# Edits to a minibinder against a Streptomyces anti-sigma factor antagonist

The target is an anti-sigma factor antagonist from Streptomyces, or possibly one domain of it.

Target sequence: MGSDPKADPTTMHPAQNTDTATPSGPRTVLTLTGALDMDTCPRVTVTTDTLTLDGNTLVLDLSAVTFMDSSGLNMLLTLRNRAEAEQGTLELRGLPGQVLRLLDITGTRDLFILAP

Starting binder sequence: MSSLEELEKLFEKAEKNPGLVIDKSELSPRQRAILREIKKIIGSNVEIDDEYIELNYDPEYGNEFKFKVKDSPDEEIILIFDKEELEKILKELQ

Co-folded model of the target and the binder:
Amino acid sequence: MGSDPKADPTTMHPAQNTDTATPSGPRTVLTLTGALDMDTCPRVTVTTDTLTLDGNTLVLDLSAVTFMDSSGLNMLLTLRNRAEAEQGTLELRGLPGQVLRLLDITGTRDLFILAP
Amino acid sequence: MSSLEELEKLFEKAEKNPGLVIDKSELSPRQRAILREIKKIIGSNVEIDDEYIELNYDPEYGNEFKFKVKDSPDEEIILIFDKEELEKILKELQ
């Protein structure tokens, strides 16, 4: 009998309440600096391909990212999908304003878990 | 003295000195072996610049091991463990 819904009394909180990730295991933070575009994303992908995601949370720290375009967004979406497939978790941290605007314009902000 | 106690001493020092950088030559052979095992948790094929290790304590996230990615100055990897996770990891050294 596991159909008891959470008592959700229409409680609405700012975005910090929607993050119900189920983290287990250690957290690995990959800190990125500079631009995320077609010239730089392949190197980042080499790094992330070597990371162990099963049972882990990968946090991408974007606080030092100065620019991100659609190539960077595609990399993030691909990594998110891979994390789900490998039973891991992708979180984003430190999103600069330019990155936040890109996620908003493309309608993808809700696809990502935002870490504090 | 257990491997966990050796690491806790380093983190106590890092708590008092935020962003403590430890040159690989300053580590004992046992401390190097511990860090080698911790590196495997990141990924067995990750090429890390292991010349030095930056330790930090983050009040929100906990104990941090910061590694630079070899040949990629725009990337750093930070492993974050609470004490229970460190104990689990270090049991494999025994």

All structures and binding effects described here come from computation, not measurement.

## Round 1: E75G

Once E75G is made, the predicted interaction with the target is severely undermined. In the starting design, E75 sits on the binder's fourth strand and reaches a target helix, forming a salt bridge with R43, a hydrogen bond with T47 and close contacts with V44 and T47. Glycine has no side chain to do this work, which probably explains why no reliable binding arrangement emerges. The starting design remains the current lead.

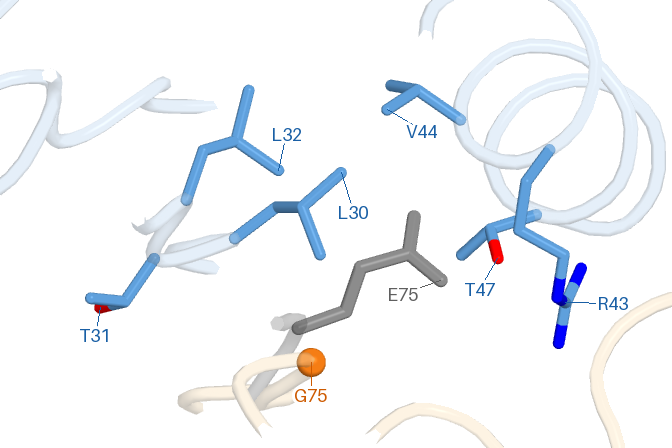
E75G is overlaid on the earlier pose near target R43, V44 and T47, with the old side chain gray, the new residue orange and the target's residues blue. Each close-up shows one of several predicted models, with close polar atoms joined by dashes; the discussion ignores those that don't recur across predictions.

## Round 2: I41K and N45W

Consider I41K with N45W. Relative to the current lead, predicted affinity is sharply lowered. I41, in the binder's second helix, only grazes target P26, T52 and N56, while loop residue N45 rests against target T50. The variant cannot be placed on the target with any certainty. Either the new charge or the bulky indole could be responsible, and both edits are dropped.

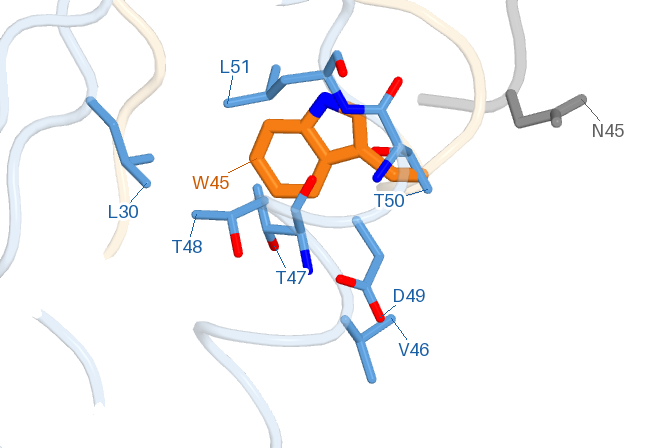
N45W is overlaid on the earlier pose beside target L30 and the stretch from V46 to L51.

## Round 3: E76D

The binder is altered by E76D, and its modelled grip stays about as it was. This fourth-strand position pairs with target T31 through a hydrogen bond between backbones, which the shorter aspartate makes too. Binder S72 gains a hydrogen bond to target R43 without evident benefit. The edit is not kept.

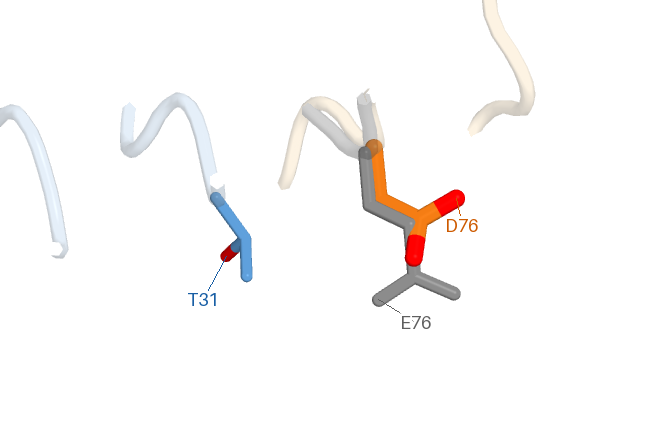
E76D is shown opposite target T31.

## Round 4: I78T

Carrying I78T, the binder forms an interaction predicted to be stronger than that of the current lead. Threonine is smaller and more polar than isoleucine but shares the β-branching that suits a strand, and the backbone bond to target V29 persists. Binder E75 loses its salt bridge with target R43 and gains a hydrogen bond to the backbone of V44, while binder L79 leaves target T28. These shifts do not clearly explain the gain. I78T is carried forward.

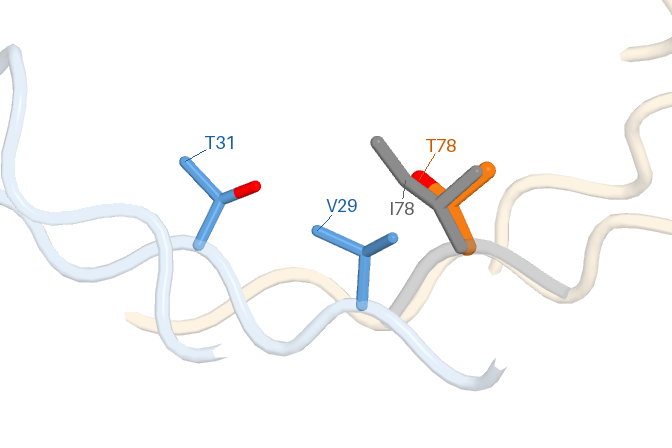
I78T is shown with target V29 and T31.

## Round 5: I77Y

With I77Y, the modelled complex seems far more loosely bound. From the fourth strand, I77 lightly contacts target T28, V29, L30, T47 and L51, a largely nonpolar patch between strand and helix. The tyrosine variant finds no dependable placement, suggesting that its ring and hydroxyl fit this space poorly. Isoleucine stays.

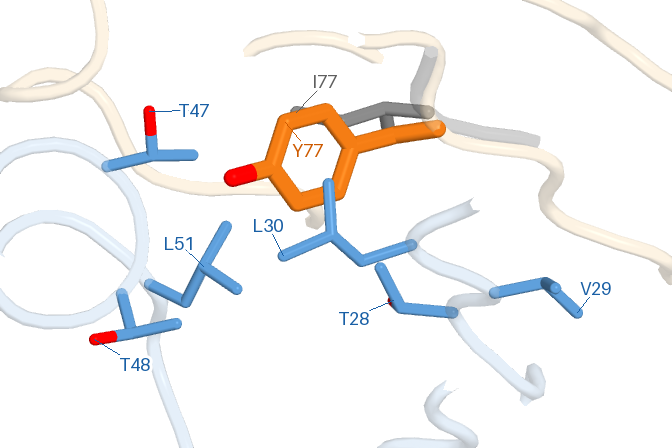
I77Y is overlaid on the earlier pose among target T28, V29, L30, T47 and L51.

## Round 6: E75M and I80Q

Should the binder carry E75M and I80Q, its affinity is expected to rise. M75 gives up glutamate's hydrogen bonds and lies against target L30, L32, R43, V44 and T47, a mostly hydrophobic site that plausibly suits a flexible, uncharged chain. Further along the strand, Q80 keeps the backbone bond to target R27 and the contact with V29. Binder D74 gains a salt bridge with target R43, and binder Y61 meets target R93. The contacts change most at position 75, but this round cannot separate the edits. Both are kept.

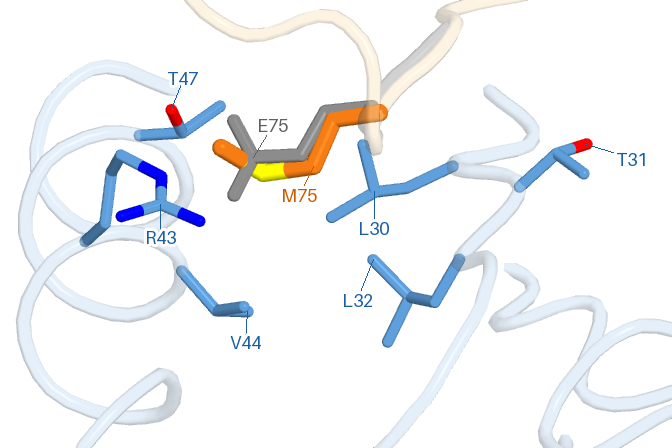
E75M is shown among target L30, L32, R43, V44 and T47.

## Round 7: I41H and E76T

Once I41H and E76T are made, the computed interaction is strengthened. Where I41 leans on target P26, histidine only brushes T28, T52 and N56. T76 retains the backbone bond to target T31, and threonine's preference for strands may steady that pairing. Elsewhere, binder V46 replaces N45 against target T50, L79 returns to target T28, and Q80 adds a hydrogen bond to target R27. Neither edit can be credited alone, and both join the current lead.

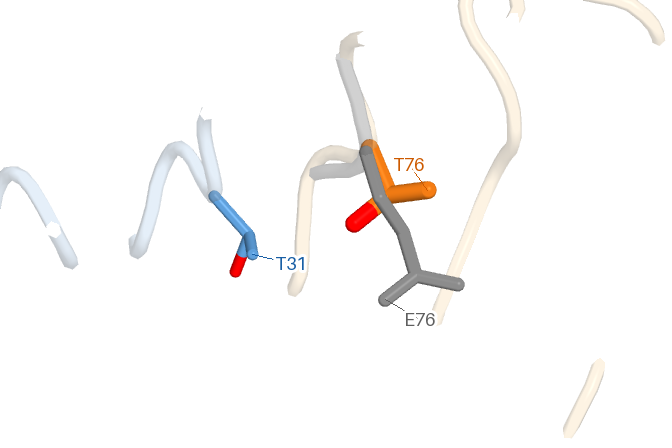
E76T is shown across from target T31.

## Round 8: I42L and Q80I

Consider I42L with Q80I. Predicted affinity is neither appreciably raised nor lowered. In the second helix, L42 preserves the backbone bond to target T52. I80 loses glutamine's extra hydrogen bond to target R27 but keeps the backbone pairing and the V29 contact, while binder S72 gains a hydrogen bond to target R43. Glutamine thus appears dispensable, unless the changes offset each other. Neither edit is adopted.

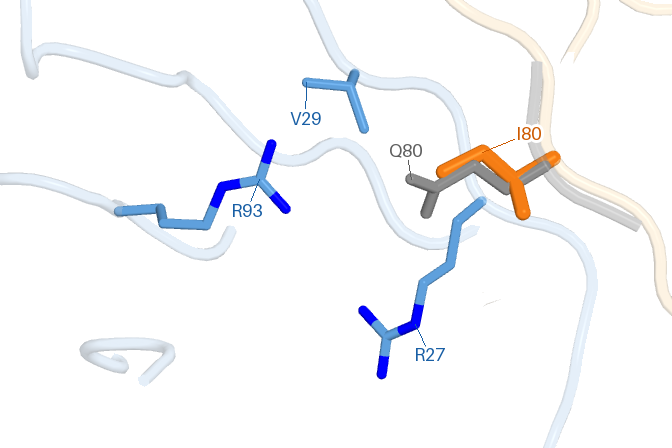
Q80I is shown with target R27, V29 and R93.

## Round 9: S44V and S72K

The binder is altered in two loops by S44V and S72K. Its predicted grip is thereby greatly loosened. S44 only skims target T50, whereas valine settles against target L51, L53 and L58. K72, like serine, lies against target R43.

Binder H41 now meets target P26, and the backbone of binder G43 bonds to target T28 and N56. However, binder I42 loses its backbone bond to target T52, and binder V46 and D74 lose their packing against target T50 and T33, respectively. Valine may be drawing its loop into a poorer arrangement, although lysine beside an arginine could also be costly. Both edits are discarded.

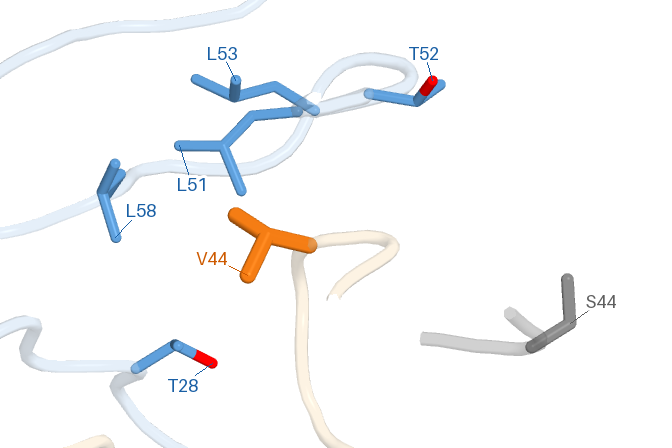
S44V is shown near target L51, L53 and L58, with the old binder overlaid on the new pose.

## Round 10: V69T

Carrying V69T, the binder forms a weaker predicted interaction than the current lead does. This loop valine makes glancing contact with target T47. Threonine holds no lasting contact with the target, and binder D74 stops resting against target T33. Because the two side chains are close in shape, the result suggests that a methyl suits this spot better than a hydroxyl. Valine is retained.

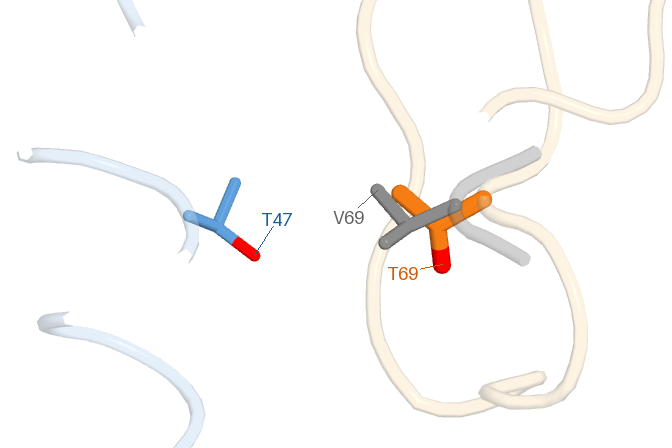
V69T is shown near target T47.

## Round 11: Y61L and I77L

With Y61L and I77L, the computed complex seems more loosely bound. On the third strand, L61 forfeits tyrosine's faint contacts with target R27 and R93. L77 sits more closely against target L30 and L51 than isoleucine does, and binder V69 closes on target T47. Yet binder L79 leaves target T28, and Q80 loses its extra hydrogen bond to target R27. Closer packing at one point may disturb the strand further along, though the lost tyrosine could also matter. Neither edit is kept.

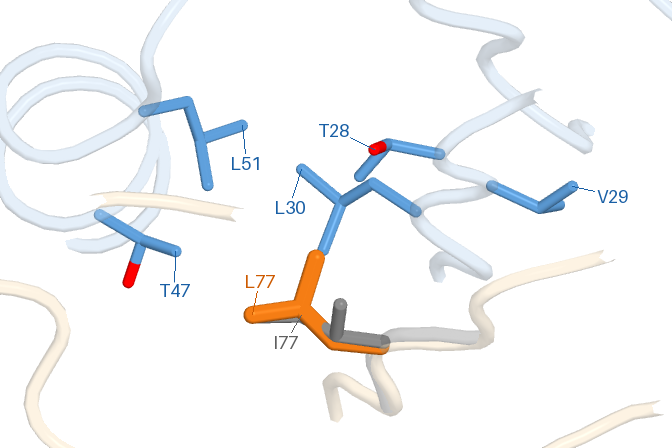
I77L is shown among target T28, V29, L30, T47 and L51.

## Round 12: V46E and M75G

Should the binder carry V46E and M75G, its affinity is expected to fall steeply. One edit puts a charge where loop residue V46 meets target T50. The other removes the side chain that spans target L30, L32, R43, V44 and T47. No trustworthy complex results, and the current lead stands. The outcome echoes the glycine of round 1, but the share due to V46E is unknown.

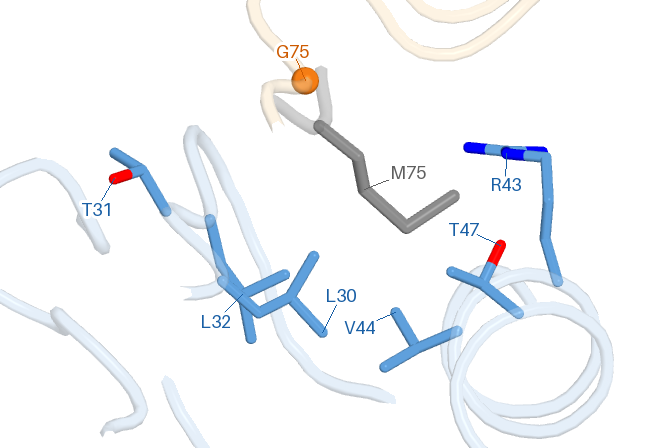
M75G is overlaid on the earlier pose near target L30, L32, R43, V44 and T47.

## Round 13: Y61W and L79K

Once Y61W and L79K are made, the modelled interaction is badly undermined. Locally, both residues gain contacts. W61 lies against target S24 and R27, where tyrosine only brushes R27 and R93, and K79 adds a hydrogen bond to the contact leucine makes with target T28. Elsewhere, the backbone bond from binder I42 to target T52 disappears, along with Q80's extra bond to target R27 and F81's contact with target P26. These losses apparently outweigh the gains, and the pair is dropped.

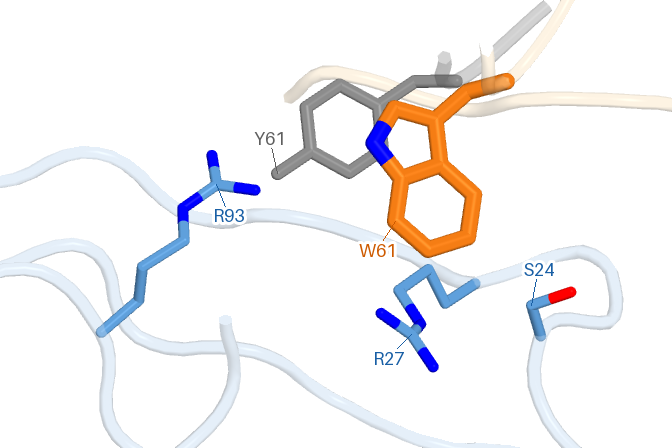
Y61W is shown with target S24, R27 and R93.

## Round 14: D74E and F81R

Consider D74E with F81R. Relative to the current lead, predicted affinity is raised. In the loop before the fourth strand, E74 preserves aspartate's backbone bond and packing with target T33 and its salt bridge with R43. At the strand's other end, R81 still lies against target P26 and adds a hydrogen bond to the backbone of R27, which a phenyl ring cannot offer. Binder E85 loses contact with target P26. The new bond or glutamate's longer reach may account for the gain, and both edits are carried forward.

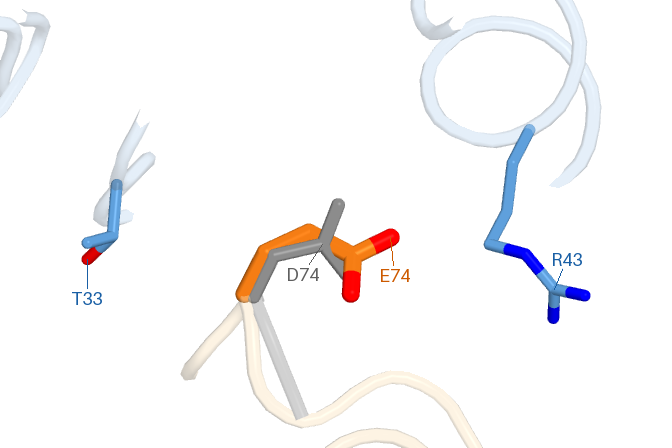
D74E is shown beside target T33 and R43.

## Round 15: S72Y

The binder is altered by S72Y, and its computed grip is essentially unchanged. Serine's hydrogen bond to target R43 gives way to packing by tyrosine. That arginine also gains a bond from the backbone of binder K70 but loses contact with binder M75. The backbone of E74 still bonds to target T33, though no longer to its backbone, and binder E85 regains target P26. The exchanges seem to cancel, and serine stays.

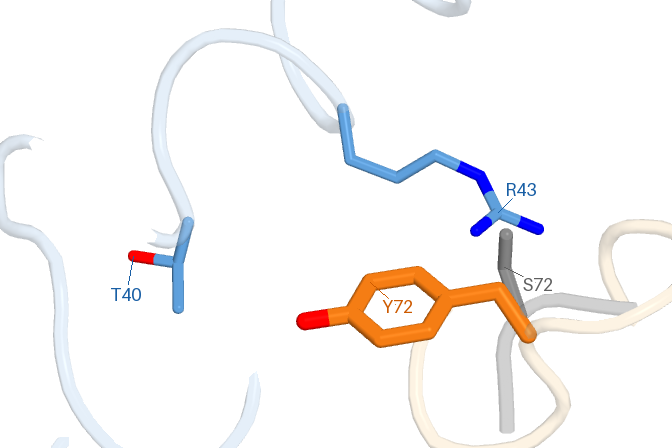
S72Y is shown with target T40 and R43.

## Round 16: I42H and E74N

Carrying I42H and E74N, the binder forms an interaction predicted to be far weaker than that of the current lead. H42 loses the backbone bond to target T52 and merely skirts R27, T28 and L51, while binder S44 loses a backbone bond to target T50. Neutral N74 keeps its backbone bond to target T33, but neither the packing there nor the salt bridge with R43. Two separate attachments suffer, so either edit could be responsible. Both are set aside.

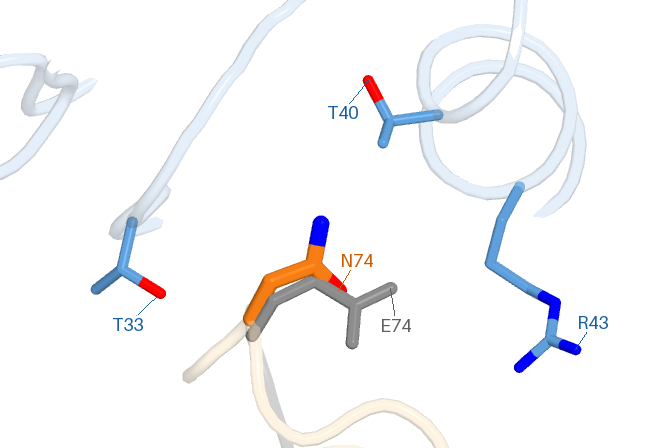
E74N is shown with target T33, T40 and R43.

## Round 17: T78S and L79Y

With T78S and L79Y, the modelled complex seems much more loosely bound. S78 keeps the backbone bond to target V29 and also rests against it. Y79 only grazes target R27 and T28, whereas leucine sits against T28. Next door, binder Q80 loses its extra bond to target R27 and its contact with V29. Lost β-branching, added bulk or both may unsettle the strand. The current lead is unchanged.

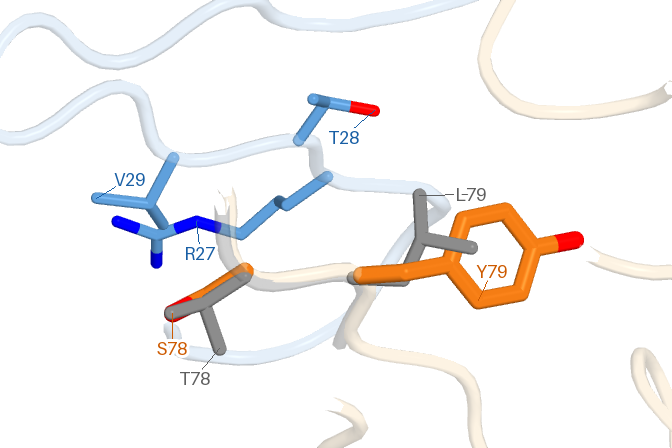
T78S and L79Y are shown opposite target R27, T28 and V29.

## Round 18: I42Y and T76E

Should the binder carry I42Y and T76E, its affinity is expected to fall sharply. E76 maintains the backbone bond to target T31. Y42 makes only slight contacts around target P26, T50, L51, T52 and N56, and the backbone bonds from binder positions 42 and 44 to target T52 and T50 are lost. The parallel with round 16 suggests that rings fit poorly at position 42, although undoing E76T may contribute. Neither edit is kept.

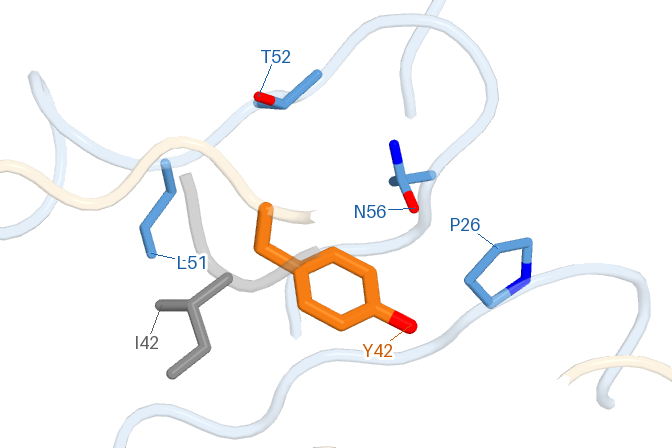
I42Y is shown near target P26, L51, T52 and N56.

## What this target wants from a binder

The best design overall comes from round 14 and carries I41H, D74E, E75M, E76T, I78T, I80Q and F81R. It is predicted to bind far better than the starting design, and its interface is modelled with confidence.

Final binder sequence: MSSLEELEKLFEKAEKNPGLVIDKSELSPRQRAILREIKKHIGSNVEIDDEYIELNYDPEYGNEFKFKVKDSPEMTITLQRDKEELEKILKELQ

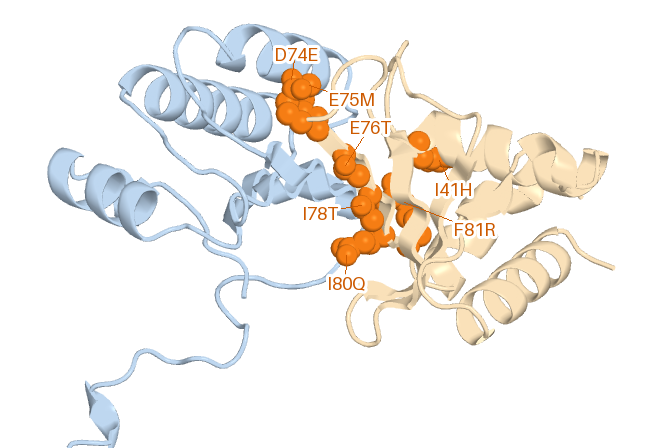
The whole final complex is shown with the target pale blue, the binder pale orange and the side chains that differ from the start as orange spheres.

The predictions favor a binder that lays a strand alongside the target's own, with the backbones of positions 74, 76, 78 and 80 bonded to target T33, T31, V29 and R27. Threonine is favored at 78 and may help at 76, while 80 appears to accept glutamine or isoleucine.

Around this pairing, they favor a side chain at 75 that reaches the target helix, with methionine also reaching target L30 and L32. Aliphatic residues suit binder positions 69, 77 and 79. On the evidence of paired edits, an acid at 74 complements target R43, and arginine at 81 suits target P26 and the backbone of R27. Position 72 accepts serine or tyrosine.

A second attachment joins the backbones of binder 42 and 44 to target T52 and T50, with binder V46 alongside. Isoleucine or leucine at 42 supports it, and every variant seen to lose the T52 bond is predicted to bind far worse.

The predictions argue against glycine at 75, tyrosine at 77 and threonine at 69. Less certainly, because these edits come in pairs, they disfavor rings at 42, valine at 44, asparagine at 74, and lysine or tyrosine at 79. Above all, they disfavor new side-chain contacts that come at the expense of the backbone bond to target T52.